# A minibinder against holo-ACP synthase

The target was holo-ACP synthase from Eubacteriales.

Target sequence: METLDRRFLQTEDPFYQMTYTEEEQLQGACSNDPSAYFCLRFAGKEAVFKALNTSPDTVRRWNQIEILNRATGAPLVNLYGDVKNAAARAGIKNIHLSLSYDKEYAVAFCVTSE

Starting binder sequence: YRLVFEAKPRYPGAPPKPGIAPDTTIDLNVKPEDLSIVIRELKELRREFRRNGYHAHARATRDIIEVLEAMQ

This is the structural model for those sequences.
């Protein structure tokens, strides 16, 4: 299931409902480049998930990892539900995220620490 | 510390880049208070990304370096 096809702005798509929060979808729709926005968020969610080093079954819905833009443009990571609880059980105290892209790739870099 | 890079193609058929694999997980067994060690490793990693032409990776690494330096 691709987050980059021409349906990336369709909020009725079950993939988007399970992958992106309502706030992410709103920010993406208002973005100058929604395709890049959602691609970066998807890469970011994968980076955050791997950085939590938890059970593979912990993330059932990717929208439990929310990545928003602050007014400064810097990413803001919010965790919810089972993912939030798993991060707490792992002792994760800090999550730092950076998002970047070029013409060919969207890149996410996540650093976690206890 | 755990460091994770994820890279996704922006379009189908985007060419693979040679060199360092873009999806990388690195565990640094460094205490949270020893930020100078983590920053040093990140600067070396950024240098290697720049050398190999992975400029988006290098920019993402630089952003994190700046955040960590502000915490010192």
């Amino acid at each position: 299931m691709e987050t980059l096809d021409r349906r990336f702005l369709q909020t009725e798509d079950p993939f988007y409902q399970m992958t992106y929060t309502e706030e992410e979808q709103l920010q993406g729709a208002c973005s100058n480049d929604p395709s890049a926005y959602f691609c970066l968020r998807f890469a970011g969610k994968e980076a955050v998930f791997k950085a939590l080093n938890t059970s593979p079954d912990t993330v059932r819905r990717w929208n439990q990892i929310e990545i928003l833009n602050r007014a400064t443009g810097a990413p803001l990571v919010n965790l919810y539900g089972d993912v939030k609880n798993a991060a707490a059980r792992a002792g994760i105290k800090n999550i730092h995220l950076s998002l970047s892209y070029d013409k060919e790739y969207a890149v996410a870099f996540c650093v976690t620490s206890e | 510390y755990r460091l994770v890079f994820e890279a996704k193609p922006r379009y189908p058929g985007a060419p693979p880049k040679p060199g360092i694999a873009p999806d990388t997980t690195i565990d640094l067994n460094v205490k949270p208070e020893d930020l100078s060690i983590v920053i040093r490793e990140l600067k070396e990693l950024r240098r290697e990304f720049r050398r190999n032409g992975y400029h988006a990776h290098a920019r993402a690494t630089r952003d994190i370096i700046e955040v960590l330096e502000a915490m010192q």

Every structure and every verdict on binding described here came from prediction rather than measurement.

## The first strand and its surroundings

Had the binder taken on V4→N, the predicted result would have been a loss of binding. V4, in its first strand, lay against target A47, K50 and A51 and formed a backbone hydrogen bond with target C110. Asparagine kept that bond but lost A51, suggesting that a polar amide suited this alanine-lined patch poorly. The starting design remained the template, the best design so far and the basis for the next mutant.

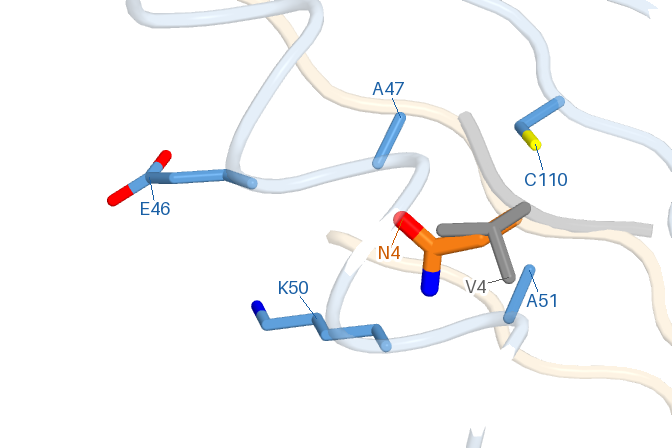
V4→N beside target A47, K50, A51 and C110, with the old side chain gray, the new one orange and target residues blue. The close-ups each come from a single predicted structure, whose polar contacts are dashed; only those that persist from model to model count as bonds in the text.

For T61→S, in the binder's second helix, binding was expected to fall. Threonine rested against target F109, whereas serine only grazed it. The missing methyl group had probably helped cover the aromatic ring, and T61 was retained.

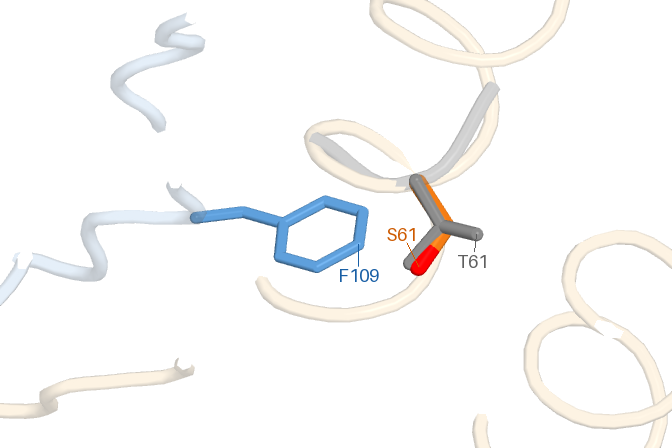
T61→S beside target F109.

The loop substitution A21→R was flagged as probably indistinguishable from the template in predicted binding. Neither residue held a steady contact with the target. Small changes elsewhere, including a lost salt bridge between binder K17 and target D102, brought no net benefit, and the mutant was set aside.

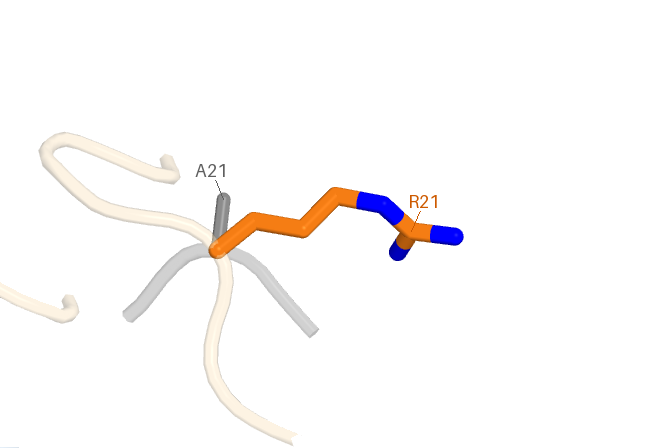
A21→R, with the old binder laid onto the new pose and no target residue near enough to draw.

## The second helix and the target's sheet

With A56→G, the modelled binder appeared to hold the target less tightly. Alanine had fitted against target S100, Y101 and V107; glycine offered only backbone hydrogen bonds, to S100 and D102. Lost packing and glycine's weak preference for helices could both have contributed. A56 stayed.

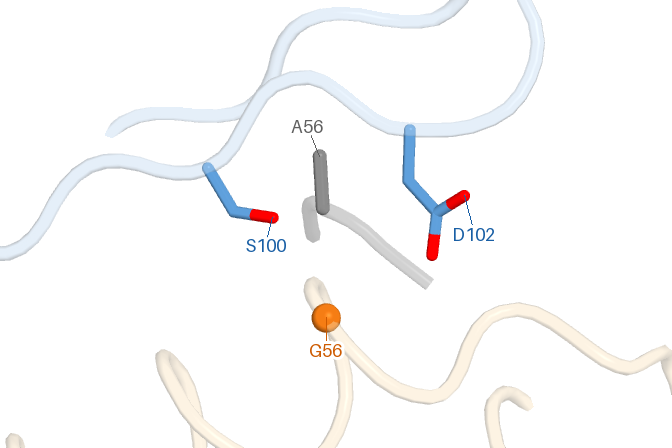
A56→G near target S100 and D102, with the old binder laid onto the new pose.

Had the binder adopted I64→T, no change in binding would have been expected. Farther along the same helix, isoleucine reached target H96, L97, S98, F109 and V111, while threonine reached only F109. The contacts did not explain why this retreat cost so little. The template was unchanged.

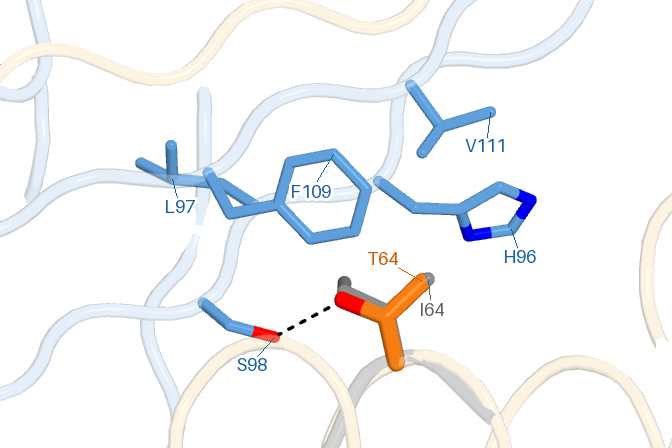
I64→T among target H96, L97, S98, F109 and V111.

For A60→V, the model expected binding to rise. In the middle of the helix, alanine had contributed only a backbone hydrogen bond to target S98. Valine spread across target S98, L99, S100, V107 and F109, so its branched, nonpolar side chain probably filled a gap between helix and sheet. This mutant became the template.

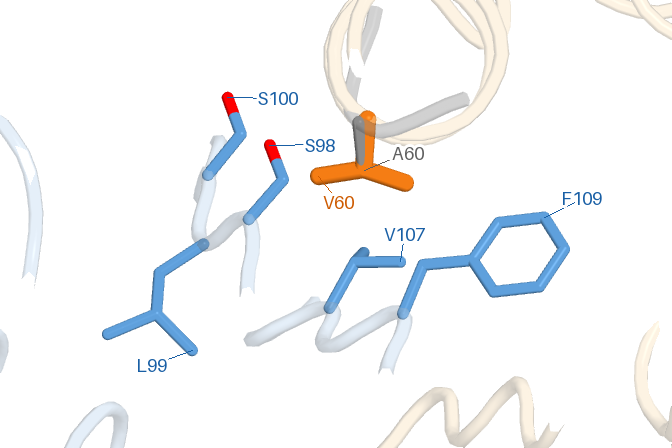
A60→V facing target S98, L99, S100, V107 and F109.

## The second strand, the helix face and the long loop

T25→I, in the binder's second strand, was predicted to be probably tighter than the template. Neither residue touched the target steadily, and binder T61 lost its contact with target F109, so the interface offered no clear explanation. An effect on the binder's own fold was possible. The substitution was carried forward alongside V60.

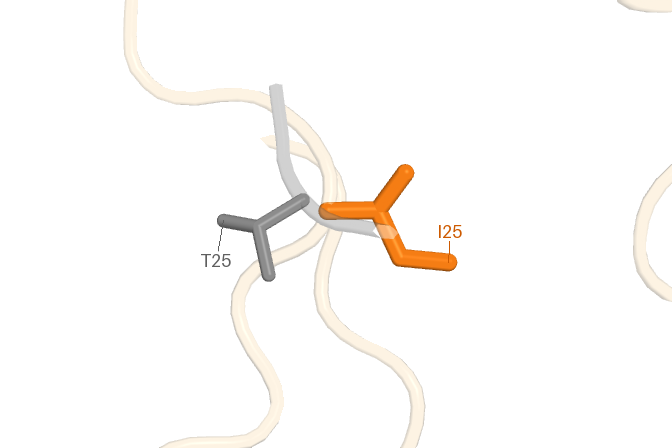
T25→I, with no target residue within drawing range.

With V60→Q, the binder appeared in prediction to bind far less tightly. Valine had been seated among target S98, L99, S100, V107 and F109, but the mutant could not be placed on the target with any confidence. Glutamine was presumably too long or too polar for that space. The template kept V60.

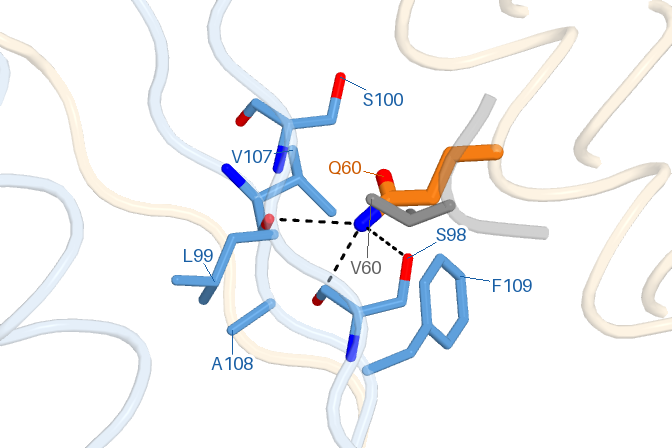
V60→Q with target S98, L99, S100, V107, A108 and F109.

Had P16→G been adopted in the binder's long loop, predicted binding would have stayed about the same. Proline had no steady partner in this template, and glycine merely brushed target F15, Y16, Y20, F38 and F42. The rigidity of proline seemed to matter little here, and the substitution was not kept.

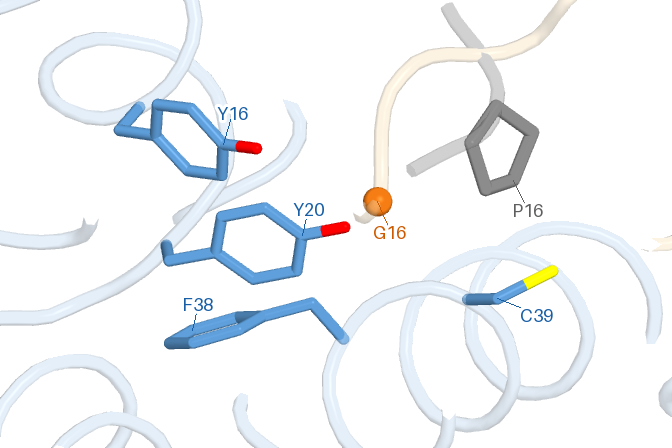
P16→G near target Y16, Y20, F38 and C39, with the old binder laid onto the new pose.

## Both faces of the first strand

For F5→M together with A21→R, binding was expected to rise. Methionine kept phenylalanine's contacts with target V107 and F109, perhaps fitting them more flexibly. R21 now formed a salt bridge with target E46, while binder K8 lost its own bridge to that residue. A21→R alone had made no difference on an earlier template, and F5→M was never tried alone, so neither could take sole credit. Both entered the template.

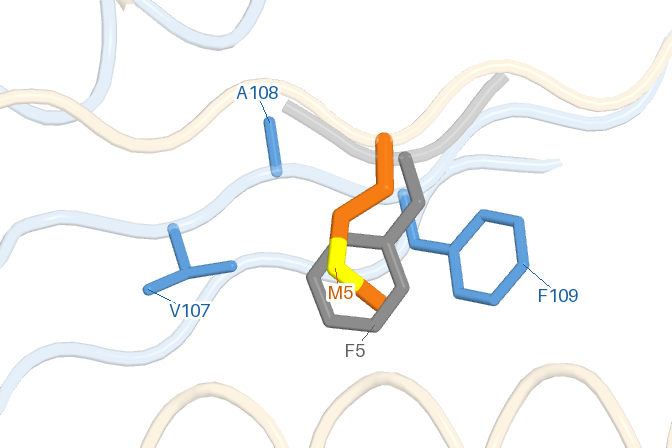
F5→M against target V107, A108 and F109.

E6→W was flagged by the prediction as probably looser than the template. The binder's glutamate had formed a salt bridge with target K50. Tryptophan kept the backbone hydrogen bond to target A108 and added a hydrogen bond to target E46, but lost K50 altogether. The charge pair was apparently worth more than anything the large ring supplied, and E6 stayed.

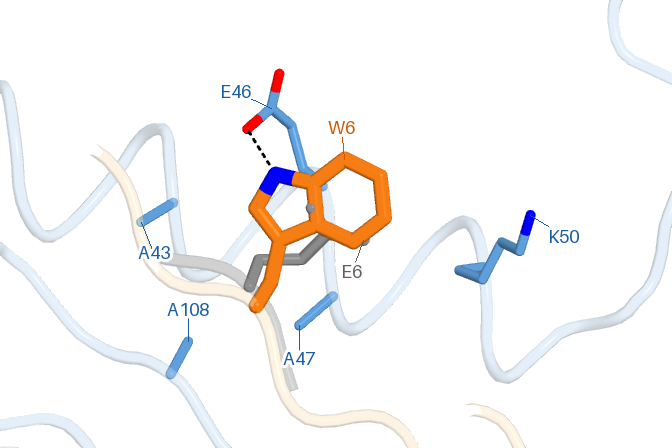
E6→W beside target A43, E46, A47, K50 and A108.

With L3→D, the modelled binder appeared to grip the target far less tightly. Leucine had lain across target F109 and V111; aspartate found no lasting contact, and the binder took up a different pose. Burying a carboxylate against these nonpolar side chains was probably too costly for the original arrangement to survive. The mutant was discarded.

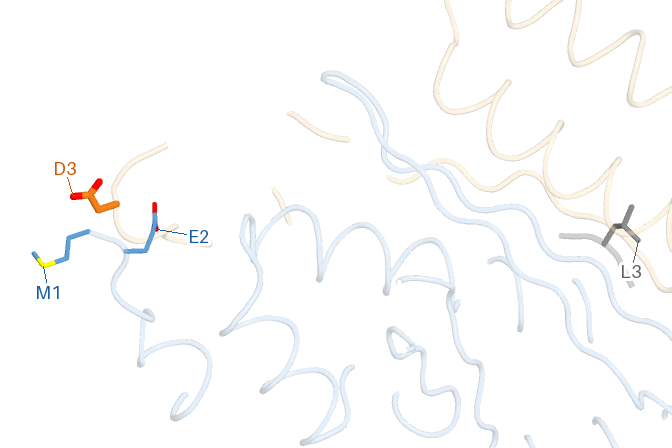
L3→D with target M1 and E2, the old binder laid onto the new pose.

Had the binder taken on M5→I and I26→L, the predicted result would have been a large loss of binding. At position 5, isoleucine kept target F109 but no longer reached V107. In the second strand, leucine only skimmed F109, which I26 had pressed against. Both substitutions preserved nonpolar character, which pointed to shape as the problem, though their effects could not be separated. Neither was kept.

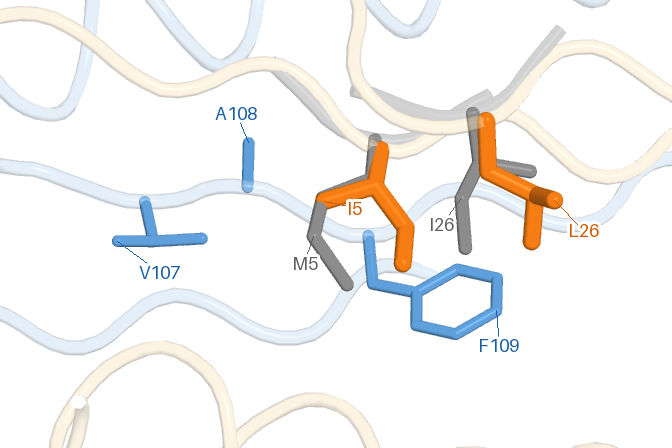
M5→I and I26→L around target V107, A108 and F109.

## Along the strand and the helix

For Y1→F with I64→R, the model expected binding to fall steeply. Either ring at binder position 1 lay against target S113. R64 kept isoleucine's contacts with target S98, F109 and V111, reached H96 and hydrogen-bonded to the F109 backbone. These additions may have been outweighed by the cost of placing a charge on a largely nonpolar surface, although I64→R was not tested alone. The template stood.

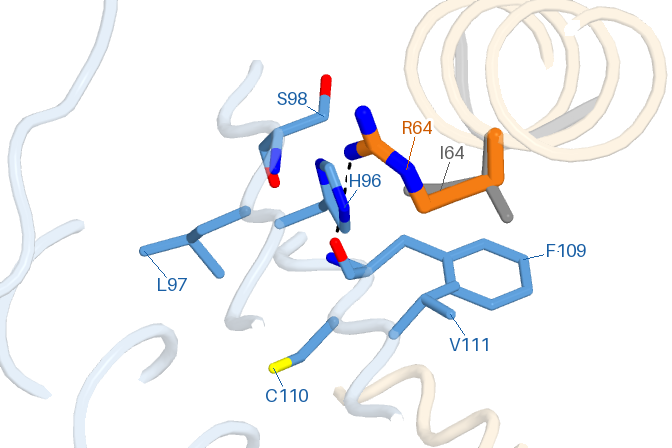
I64→R among target H96, S98, F109 and V111.

Y1→F paired with K8→H emerged from prediction as probably indistinguishable from the template. F1 again touched target S113. Histidine kept lysine's contact with target F42 and its backbone hydrogen bond to target A106, but lost C39. The pair was not carried forward, though its tolerance of F1 suggested that R64 had been the main liability in the preceding mutant.

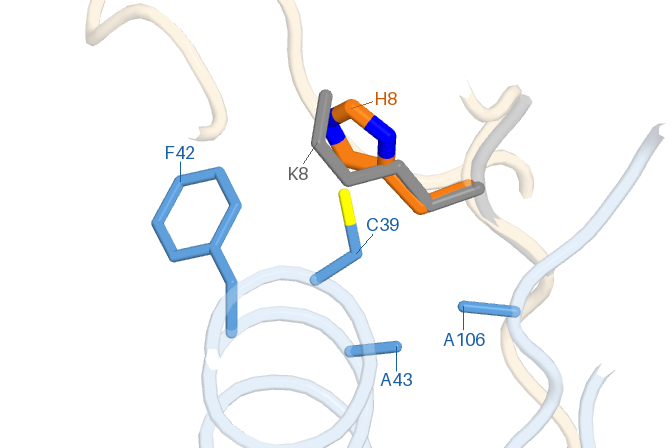
K8→H beside target C39, F42, A43 and A106.

With the reversion V60→A, the binder appeared to bind far less tightly in the model. Alanine touched target F109 and regained its backbone hydrogen bond to S98, but gave up valine's reach to L99, S100 and V107, and the pose shifted. Valine stayed: with alanine seemingly too small and glutamine too long or polar, the site appeared to need a compact, nonpolar filling.

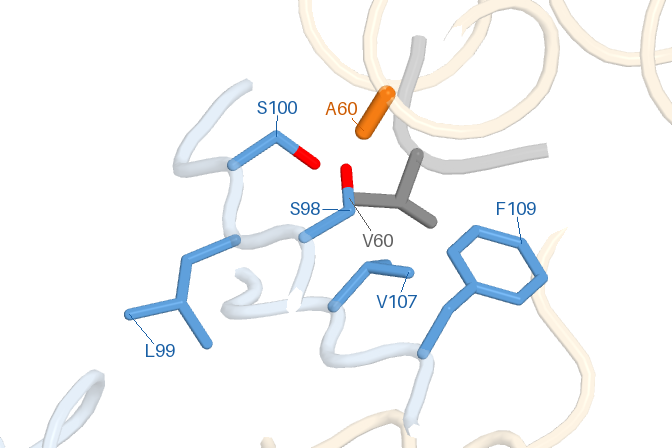
V60→A facing target S98, L99, S100, V107 and F109.

Had the binder adopted V4→I, predicted binding would have been essentially unchanged. Isoleucine met the same target residues as valine, A47, K50 and A51, and preserved the backbone bond to C110. Unlike asparagine, it kept the position nonpolar, which seemed to matter more than one added carbon. The template retained V4.

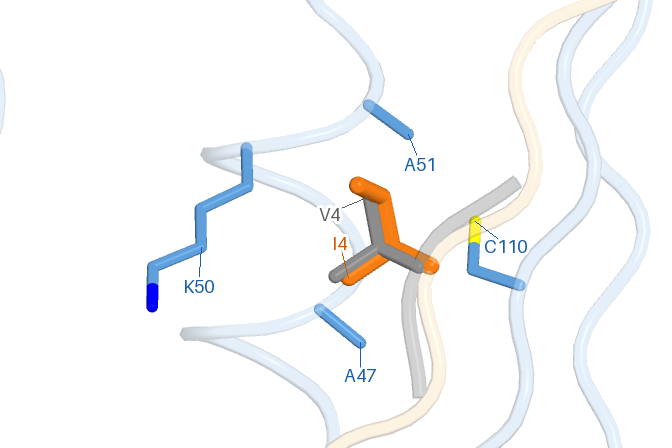
V4→I beside target A47, K50, A51 and C110.

## The interface as a whole

The best design combined F5→M, A21→R, T25→I and A60→V. It was predicted to bind far better than the starting design, and its interface was modelled with confidence.

Final binder sequence: YRLVMEAKPRYPGAPPKPGIRPDTIIDLNVKPEDLSIVIRELKELRREFRRNGYHAHARVTRDIIEVLEAMQ

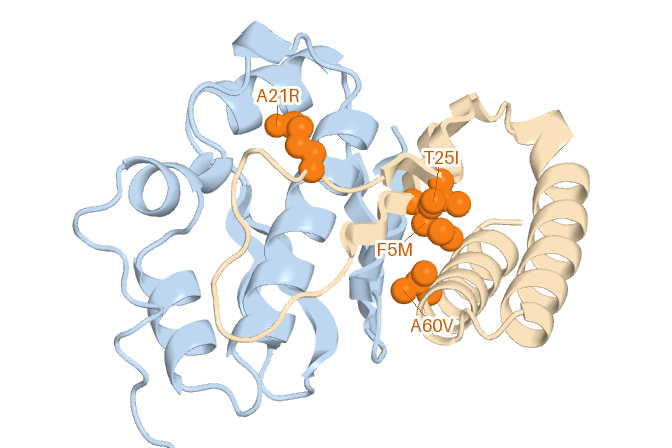
The whole final complex, with the target pale blue, the binder pale orange and side chains that differ from the start as orange spheres.

The predictions favored a binder whose first strand paired, backbone to backbone, with target A106, A108, C110 and T112, and whose nonpolar side chains covered target V107, F109 and V111. Binder L3 and V60 were the clearest requirements of that cover. M5 and I26 were preferred as a pair, and the methyl groups of A56 and T61 seemed to help. Binder position 64 tolerated either isoleucine or threonine.

On the strand's other face, the predictions favored valine or isoleucine at binder position 4, against target A47 and A51, and glutamate at position 6, opposite target K50. Binder R21 paired with target E46, although its separate value was unresolved, and I25 was favored without any steady target contact. Binder positions 1, 8 and 16 tolerated the substitutions tried.

The changes to avoid, by these predictions, were a charge at binder position 3 and probably at 64, a polar amide at 4 or 60, a smaller side chain at 56, 60 or 61, and a bulky aromatic ring in place of the salt-bridging glutamate at 6.